Scientist: The target is anthranilate 1,2-dioxygenase from Alcaligenaceae, with this sequence: MQTTIRTSSSPAVGEDVQAAIGRLMADYAHALDDDDLESWPDFFTDDGSYRLTTRENVAAGLPVGIIHCEGRGMLRDRVAALRTANIFEPHCYTHVLGPSRIAVVGDGSWRVRSNFSVYRTFETGESRLYGVGKYLDIVHAQGDGPRLRERVVVLDSRCVDVLTVIPL

The starting design is a 76-residue minibinder: MTKLERLAKLMKRIAGGNKKLIEVVDRLVDYYRENGKPDYQLLIQIFANAYEQSYGKRISQENLQELLKVRNEPDN

Modelled complex:
């Protein structure tokens, strides 16, 4: 009998987990697209982290990012600063998400990898690619549903790497 | 001059009399004076985005590098 090797995925319970993670990803994207930035920190665990970086930085092993928030407090601080400075009419943003690949990490956590793109639409009606890349997430079970313990946004494009203001 | 004040002065020079951009800078300065240590990366990101909204074109790489240089200075 072969030594049992734990797989990276769970069996039948995994469908409920897949659905719950799918709802988390969709609700996150809709909240940002609806300009509901105040809800953004609530998608994370209390100690959750958010980092936006580039494929170049990841390939070089650089730990820094264009955006780096550790804990809900820093996420809330970012939103407060954005709201304080916002004297322009909001642009329209649209997330388009690919399907997620989910692997079990253990202790109520999952590693989740997803493709994404975000388009920004100007007052002229022109839509342009705002960001495209991967979400590299750690999702953790909470009593009322899963939350992000970590989101690393890895941009494939350099066109908005310093100028990205709205969280992706 | 504090680092926040040096960054704000440079941003206002780049804004070149653009009243909306100057208002953005003033709001951020007031916010961080009340709310602790500034997030200089976020300040630059907000200003650069406001610049693009106001002029319909991105801030020049030269001006962006000047802002990043101030961000990298020691705090005081």
């Amino acid at each position: 009998m072969q030594t049992t090797i734990r797989t990276s995925s769970s069996p039948a319970v995994g469908e409920d987990v897949q659905a719950a993670i799918g709802r988390l990803m969709a609700d996150y994207a809709h909240a940002l697209d609806d300009d509901d930035l105040e809800s953004w920190p609530d998608f994370f665990t209390d100690d959750g982290s958010y980092r936006l970086t580039t494929r170049e930085n990841v390939a070089a092993g650089l730990p820094v990012g264009i955006i780096h928030c550790e804990g809900r407090g820093m996420l809330r601080d970012r939103v407060a600063a954005l709201r304080t400075a916002n004297i322009f009419e909001p642009h329209c943003y649209t997330h388009v998400l690919g399907p997620s690949r989910i692997a079990v990490v253990g202790d109520g956590s999952w590693r989740v990898r997803s493709n994404f793109s975000v388009y920004r639409t100007f007052e002229t009606g022109e839509s342009r690619l705002y960001g495209v890349g991967k979400y590299l997430d750690i999702v953790h079970a909470q009593g009322d549903g899963p939350r992000l313990r970590e989101r690393v946004v890895v941009l494939d494009s350099r066109c908005v790497d310093v100028l990205t203001v709205i969280p992706l | 001059m504090t680092k926040l004040e040096r960054l704000a002065k440079l941003m206002k020079r780049i804004a070149g009399g653009n009243k909306k951009l100057i208002e953005v800078v003033d709001r951020l300065v007031d916010y961080y004076r009340e709310n602790g240590k500034p997030d200089y990366q976020l300040l630059i990101q907000i200003f650069a985005n406001a610049y693009e909204q106001s002029y319909g074109k991105r801030i020049s790489q030269e001006n962006l590098q000047e802002l990043l240089k101030v961000r990298n200075e020691p705090d005081n």

Where does it sit?

Colleague: Its second and third helices lie against a target helix bearing R78, A81, L82, T84 and A85, and the loop that follows, including I87 and F88. Binder helix 3 also reaches the target's strand at I66 and its loop around L163 and V165. Every structure and binding outcome here is computed rather than measured.

Scientist: What does I46T do in the first trial?

Colleague: Predicted affinity falls sharply. I46, in binder helix 3, rests against the target's A81 and L82, and with threonine the binder cannot be placed reliably. A smaller, polar side chain probably suits that hydrophobic patch poorly. I46 stays.

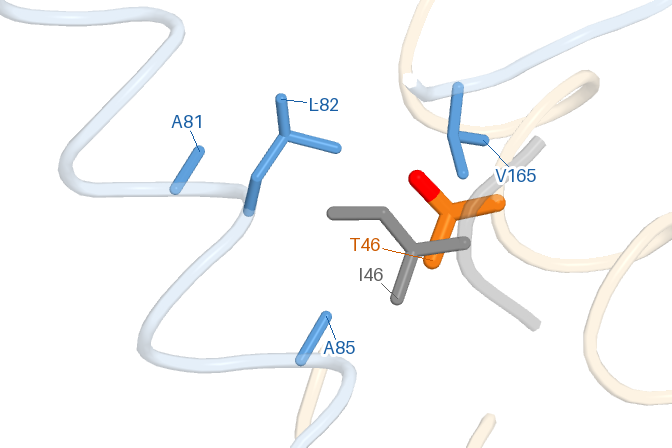
I46T, with the old side chain in gray, the new one in orange, and target residues A81, L82, A85 and V165 in blue. Each close-up shows one of several predicted models, with close polar atoms joined by dashes; some don't hold up in repeat predictions, and the text doesn't count them.

Scientist: And V24Y, in helix 2?

Colleague: The design is predicted to bind far worse. Valine touches target I87, whereas the tyrosine version has no dependable binding position. The ring may be too large for the space, and the swap is dropped.

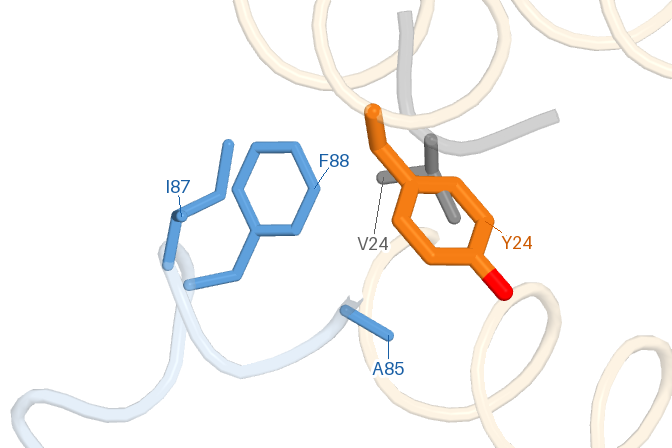
V24Y beside target residues A85, I87 and F88.

Scientist: What about L42A, in helix 3?

Colleague: Predicted affinity rises, making this the best design so far. Leucine lies against target R78, which alanine only grazes. Meanwhile, binder R27 gains a hydrogen bond to the backbone of target A85, binder Y31 gains one to target D77, and binder L28 meets target A81. Binder K20 and E23 lose their contacts with the target's I87 loop. The smaller residue may let helix 2 settle against the target helix.

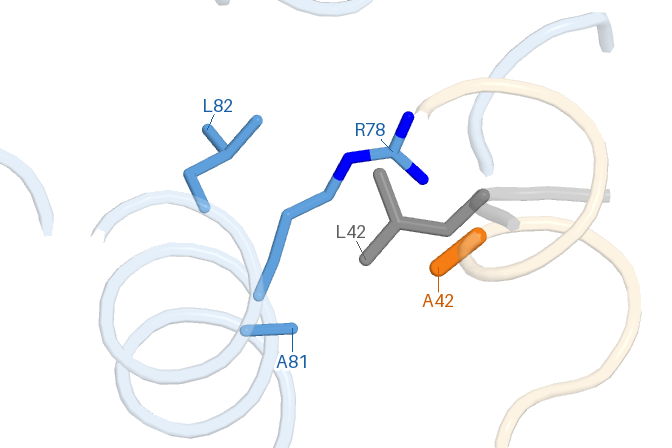
L42A with target residues R78, A81 and L82.

Scientist: With A42 in place, how does N49Y fare?

Colleague: Predicted affinity increases greatly, and the swap is kept. The asparagine, in helix 3, touches target V165. Tyrosine retains that contact, adds the target's I87 and E89, and hydrogen-bonds to E89. Binder A50 and Q53 also meet I87, though Q53 loses contact with E89. A ring with a polar tip seems well matched to this partly hydrophobic, partly charged surface.

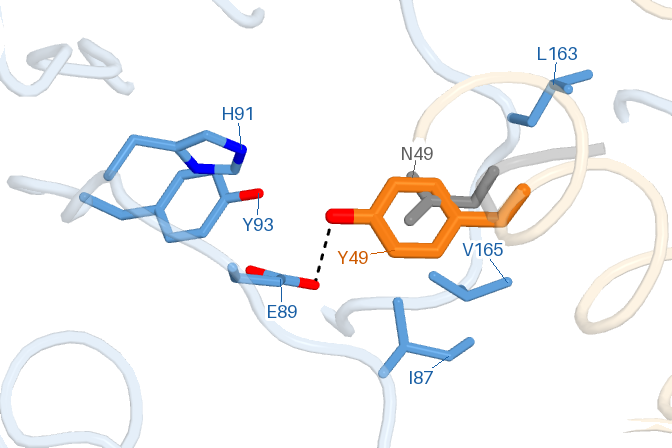
N49Y among target residues I87, E89, H91 and V165.

Scientist: The next trial combines R27L/Y31Q/Q45I. What happens?

Colleague: It is predicted to bind far worse than the best design so far, so none of these is kept. All three original residues make hydrogen bonds: R27 to the backbone of target A85, Y31 to target D77, and Q45 to the target's R78 and I66 backbone. The variant has no trustworthy placement. Losing those bonds could explain that, but no single swap can be blamed.

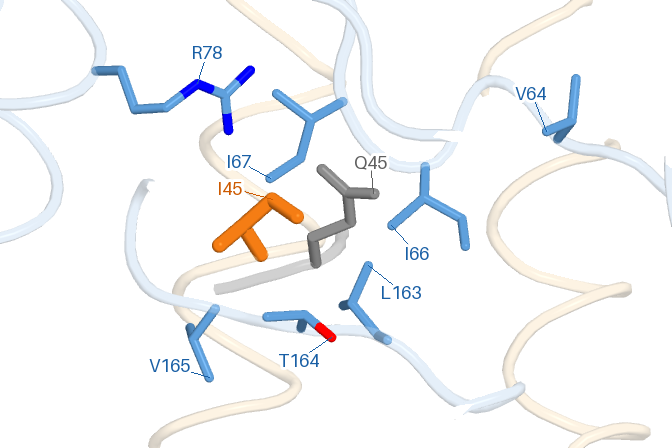
Q45I with target residues I66, I67, R78 and L163.

Scientist: How about D30N, in helix 2?

Colleague: Predicted affinity is essentially unchanged. Neither residue makes a consistent contact with the target, so the charge here appears to matter little. D30 remains.

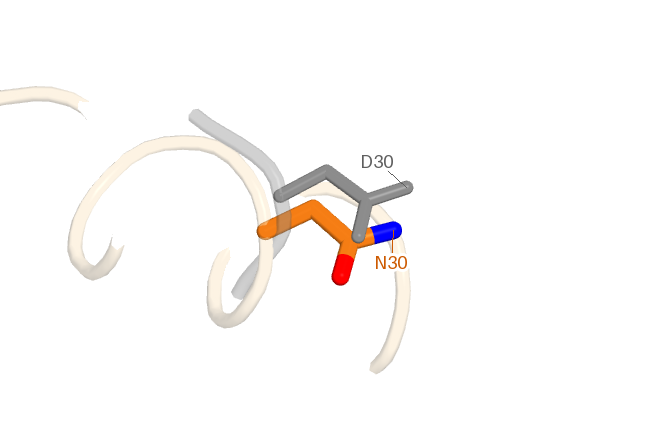
D30N, with no target residue close enough to be drawn.

Scientist: What does Q45W do?

Colleague: Predicted affinity decreases. Tryptophan lies against the target's I66, I67 and L163, and binder R58 gains contact with target D161, but glutamine's hydrogen bonds to the target's I66 backbone and R78 disappear. Added nonpolar contact apparently does not make up for them, and Q45 stays.

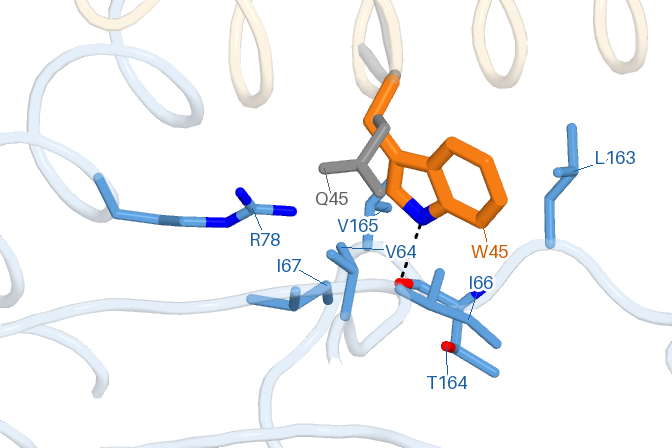
Q45W with target residues I66, I67, R78 and L163.

Scientist: And Y49H?

Colleague: The design is predicted to bind about as well as before. Like tyrosine, histidine touches the target's I87, E89 and V165 and hydrogen-bonds to E89, which suggests that either polar ring can serve. The best design so far keeps Y49.

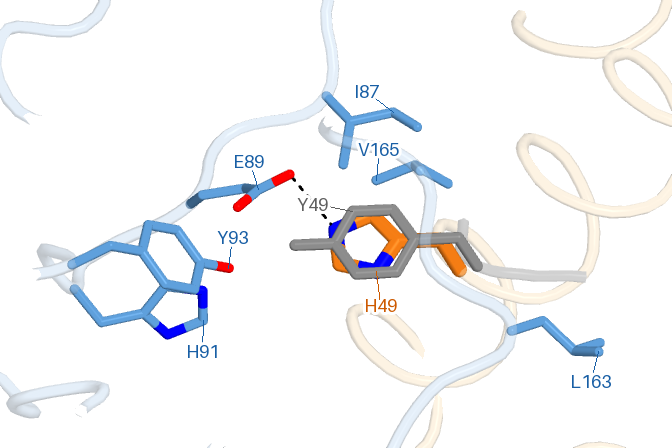
Y49H among target residues I87, E89, H91 and V165.

Scientist: What comes of D39I, in the loop before helix 3?

Colleague: Predicted affinity falls steeply, so D39 is retained. The aspartate sits near the like-charged target D77. Isoleucine removes that pairing and touches the target's M74 and D77, while binder Y32 gains a hydrogen bond to D77. These changes look favorable, so the contacts do not explain the result.

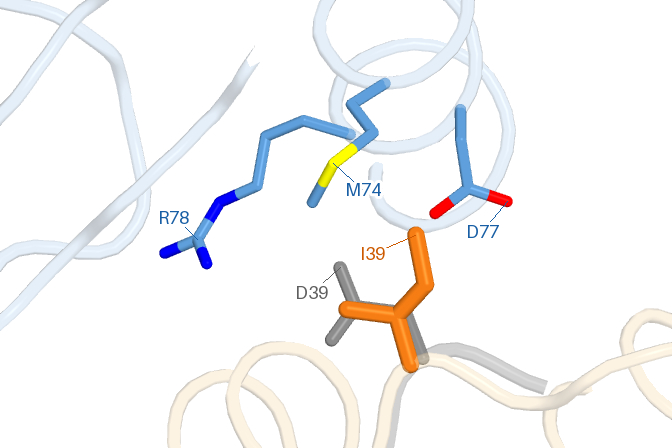
D39I near target residues M74, D77 and R78.

Scientist: How does R27K/A42M/I46A compare?

Colleague: It is predicted to bind much worse and is set aside. Lysine keeps contact with target T84 but lacks arginine's hydrogen bond to the A85 backbone. Methionine reaches the target's R78, A81, L82 and V165, while alanine at binder position 46 gives up A81 and L82 and only brushes I87 and V165. Binder Y31 also loses some contact with the target helix. Methionine may be unable to stand in for I46, though the trial does not separate the swaps.

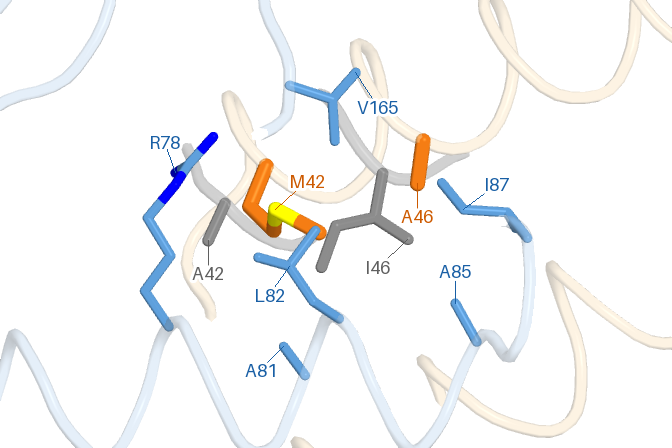
A42M/I46A with target residues R78, A81, L82 and V165.

Scientist: And A42G/I46F/Y49W, all in helix 3?

Colleague: Predicted affinity decreases greatly, and none is carried forward. Glycine, like alanine, hardly reaches target R78. Phenylalanine extends beyond the target's A81 and L82 to R78, A85 and V165. Tryptophan touches the target's L82, N86, V165 and I166, without the hydrogen bond to E89. The binder shifts, and its R27 loses the bond to target A85. The larger rings may displace it, and glycine may loosen the helix, but their separate effects are unknown.

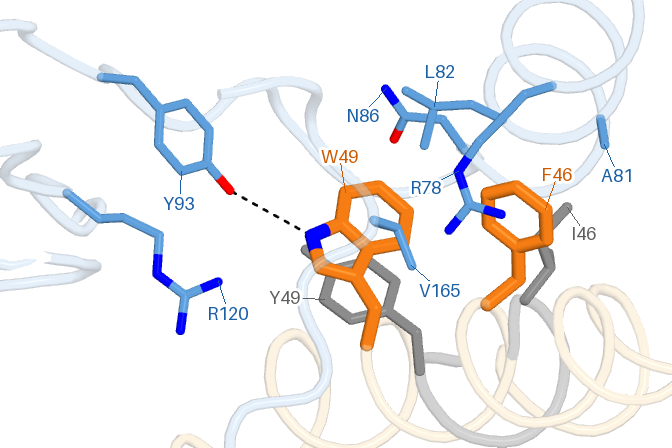
I46F/Y49W with target residues R78, A81, L82, N86 and V165.

Scientist: What about N35R/S54Q/D75E?

Colleague: Predicted affinity rises, and all three swaps join the best design so far. Binder position 35, in helix 2, only skims target D77 before and after, while positions 54 and 75 make no lasting target contact either way. Elsewhere, binder K20 and Y31 gain hydrogen bonds to the target backbone at N86 and D77, respectively. Binder R27 trades its bond to target A85 for simple contact, and binder Y49 and Q53 lose some contact with the target's I87 loop. The benefit may be indirect, and no one swap can take the credit.

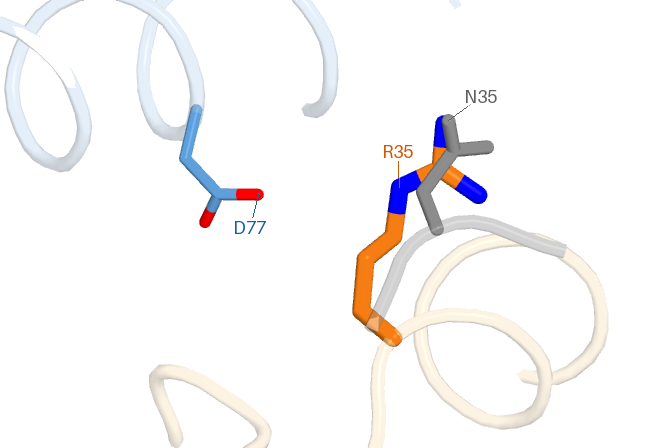
N35R beside target residue D77.

Scientist: From there, what does V24F/E52R/R58E do?

Colleague: That design is predicted to bind far worse and is discarded. Beforehand, binder V24 lightly touches the target's A85 and I87, binder E52 has no regular partner, and binder R58, in a loop, forms a salt bridge with target D161. Afterward, no reliable arrangement emerges. Crowding at position 24 would echo V24Y, and E58 could repel D161, but both are inferences.

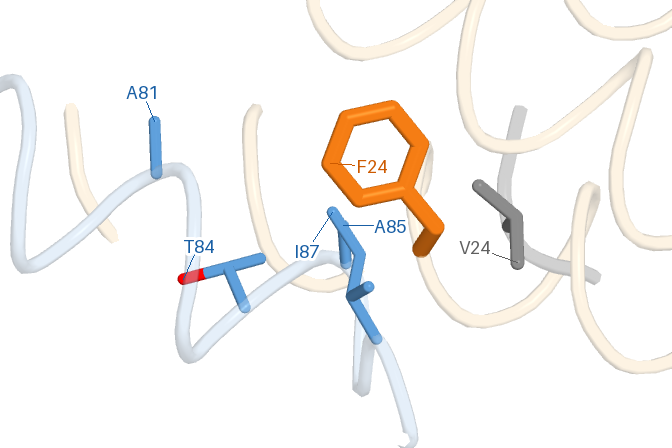
V24F with target residues A81, T84, A85 and I87.

Scientist: And R27Y on its own?

Colleague: Predicted affinity falls a long way, so R27 stays. Arginine runs along the target's T84, A85 and N86. Tyrosine keeps T84 and A85 but misses N86, although binder Y49 regains close contact with target E89. A flexible, positive side chain may suit the end of this target helix, but the small contact change hardly explains so large a loss.

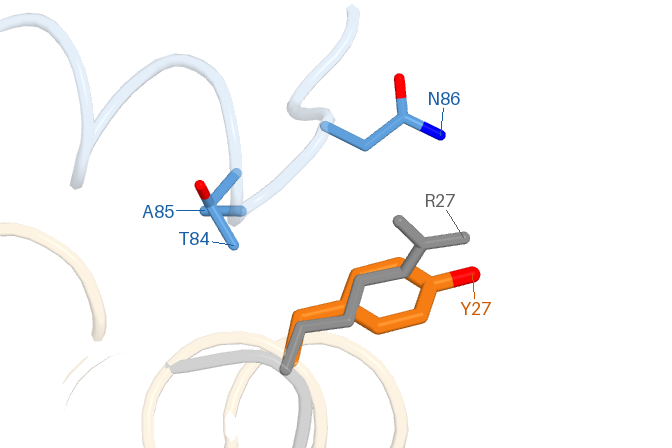
R27Y beside target residues T84, A85 and N86.

Scientist: How does R35K/E52D/R58Y fare?

Colleague: Predicted affinity decreases. Lysine, like arginine, scarcely reaches target D77. Binder D52 and Y58 both touch target L163, and the salt bridge to target D161 is gone. Binder A48 moves from target L163 to V162, binder Y31 loses its bond to the D77 backbone, and binder Y32 leaves target A81. The missing salt bridge is a plausible cause, though it is not isolated.

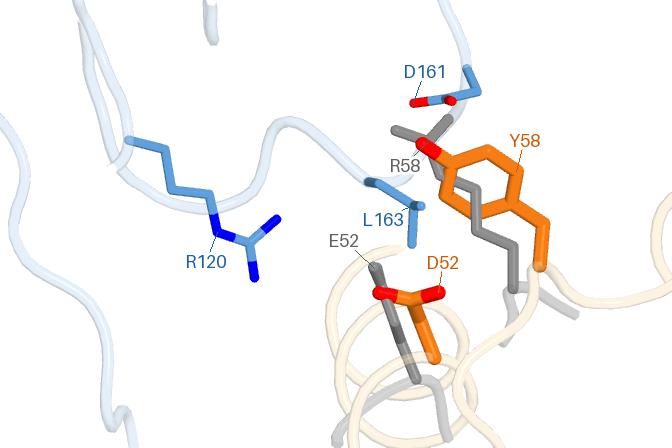
E52D/R58Y with target residues R120, D161 and L163.

Scientist: Which design is best overall?

Colleague: The one carrying N35R/L42A/N49Y/S54Q/D75E. It is predicted to bind far better than the start, and its interface is modelled with confidence. Its sequence is: MTKLERLAKLMKRIAGGNKKLIEVVDRLVDYYRERGKPDYQALIQIFAYAYEQQYGKRISQENLQELLKVRNEPEN

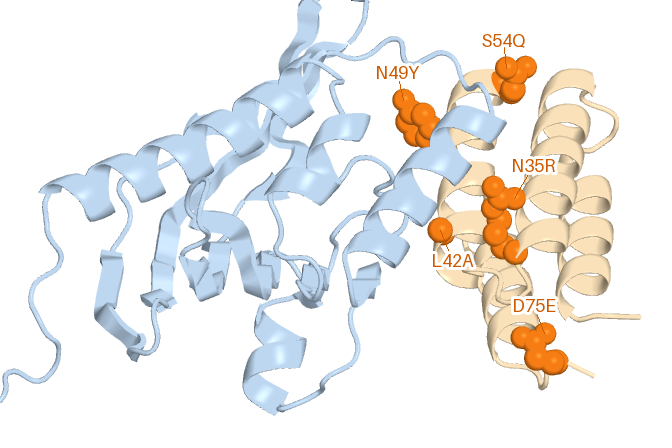
The final complex, with the target in pale blue, the binder in pale orange, and side chains that differ from the start as orange spheres.

Scientist: So what does this target want from a binder?

Colleague: On binder helix 3, the predictions favor a mid-sized hydrophobic residue, isoleucine, at 46 against the target's A81 and L82, with a small alanine at 42. They favor glutamine at 45, hydrogen-bonding to the target's I66 backbone and R78, and a polar ring, tyrosine or histidine, at 49 beside the target's I87, E89 and V165. On helix 2, they favor arginine at 27 along the target's T84 to N86. Binder Y31 bonding to target D77 and binder R58 pairing with target D161 also look worth keeping, though they change only in combined trials.

The predictions argue against threonine at 46, large rings at 24, tyrosine at 27, tryptophan at 45 and isoleucine at 39. Extra contact alone is a poor guide here: several swaps that touch more of the target lower predicted affinity, while trimming leucine to alanine at 42 raises it.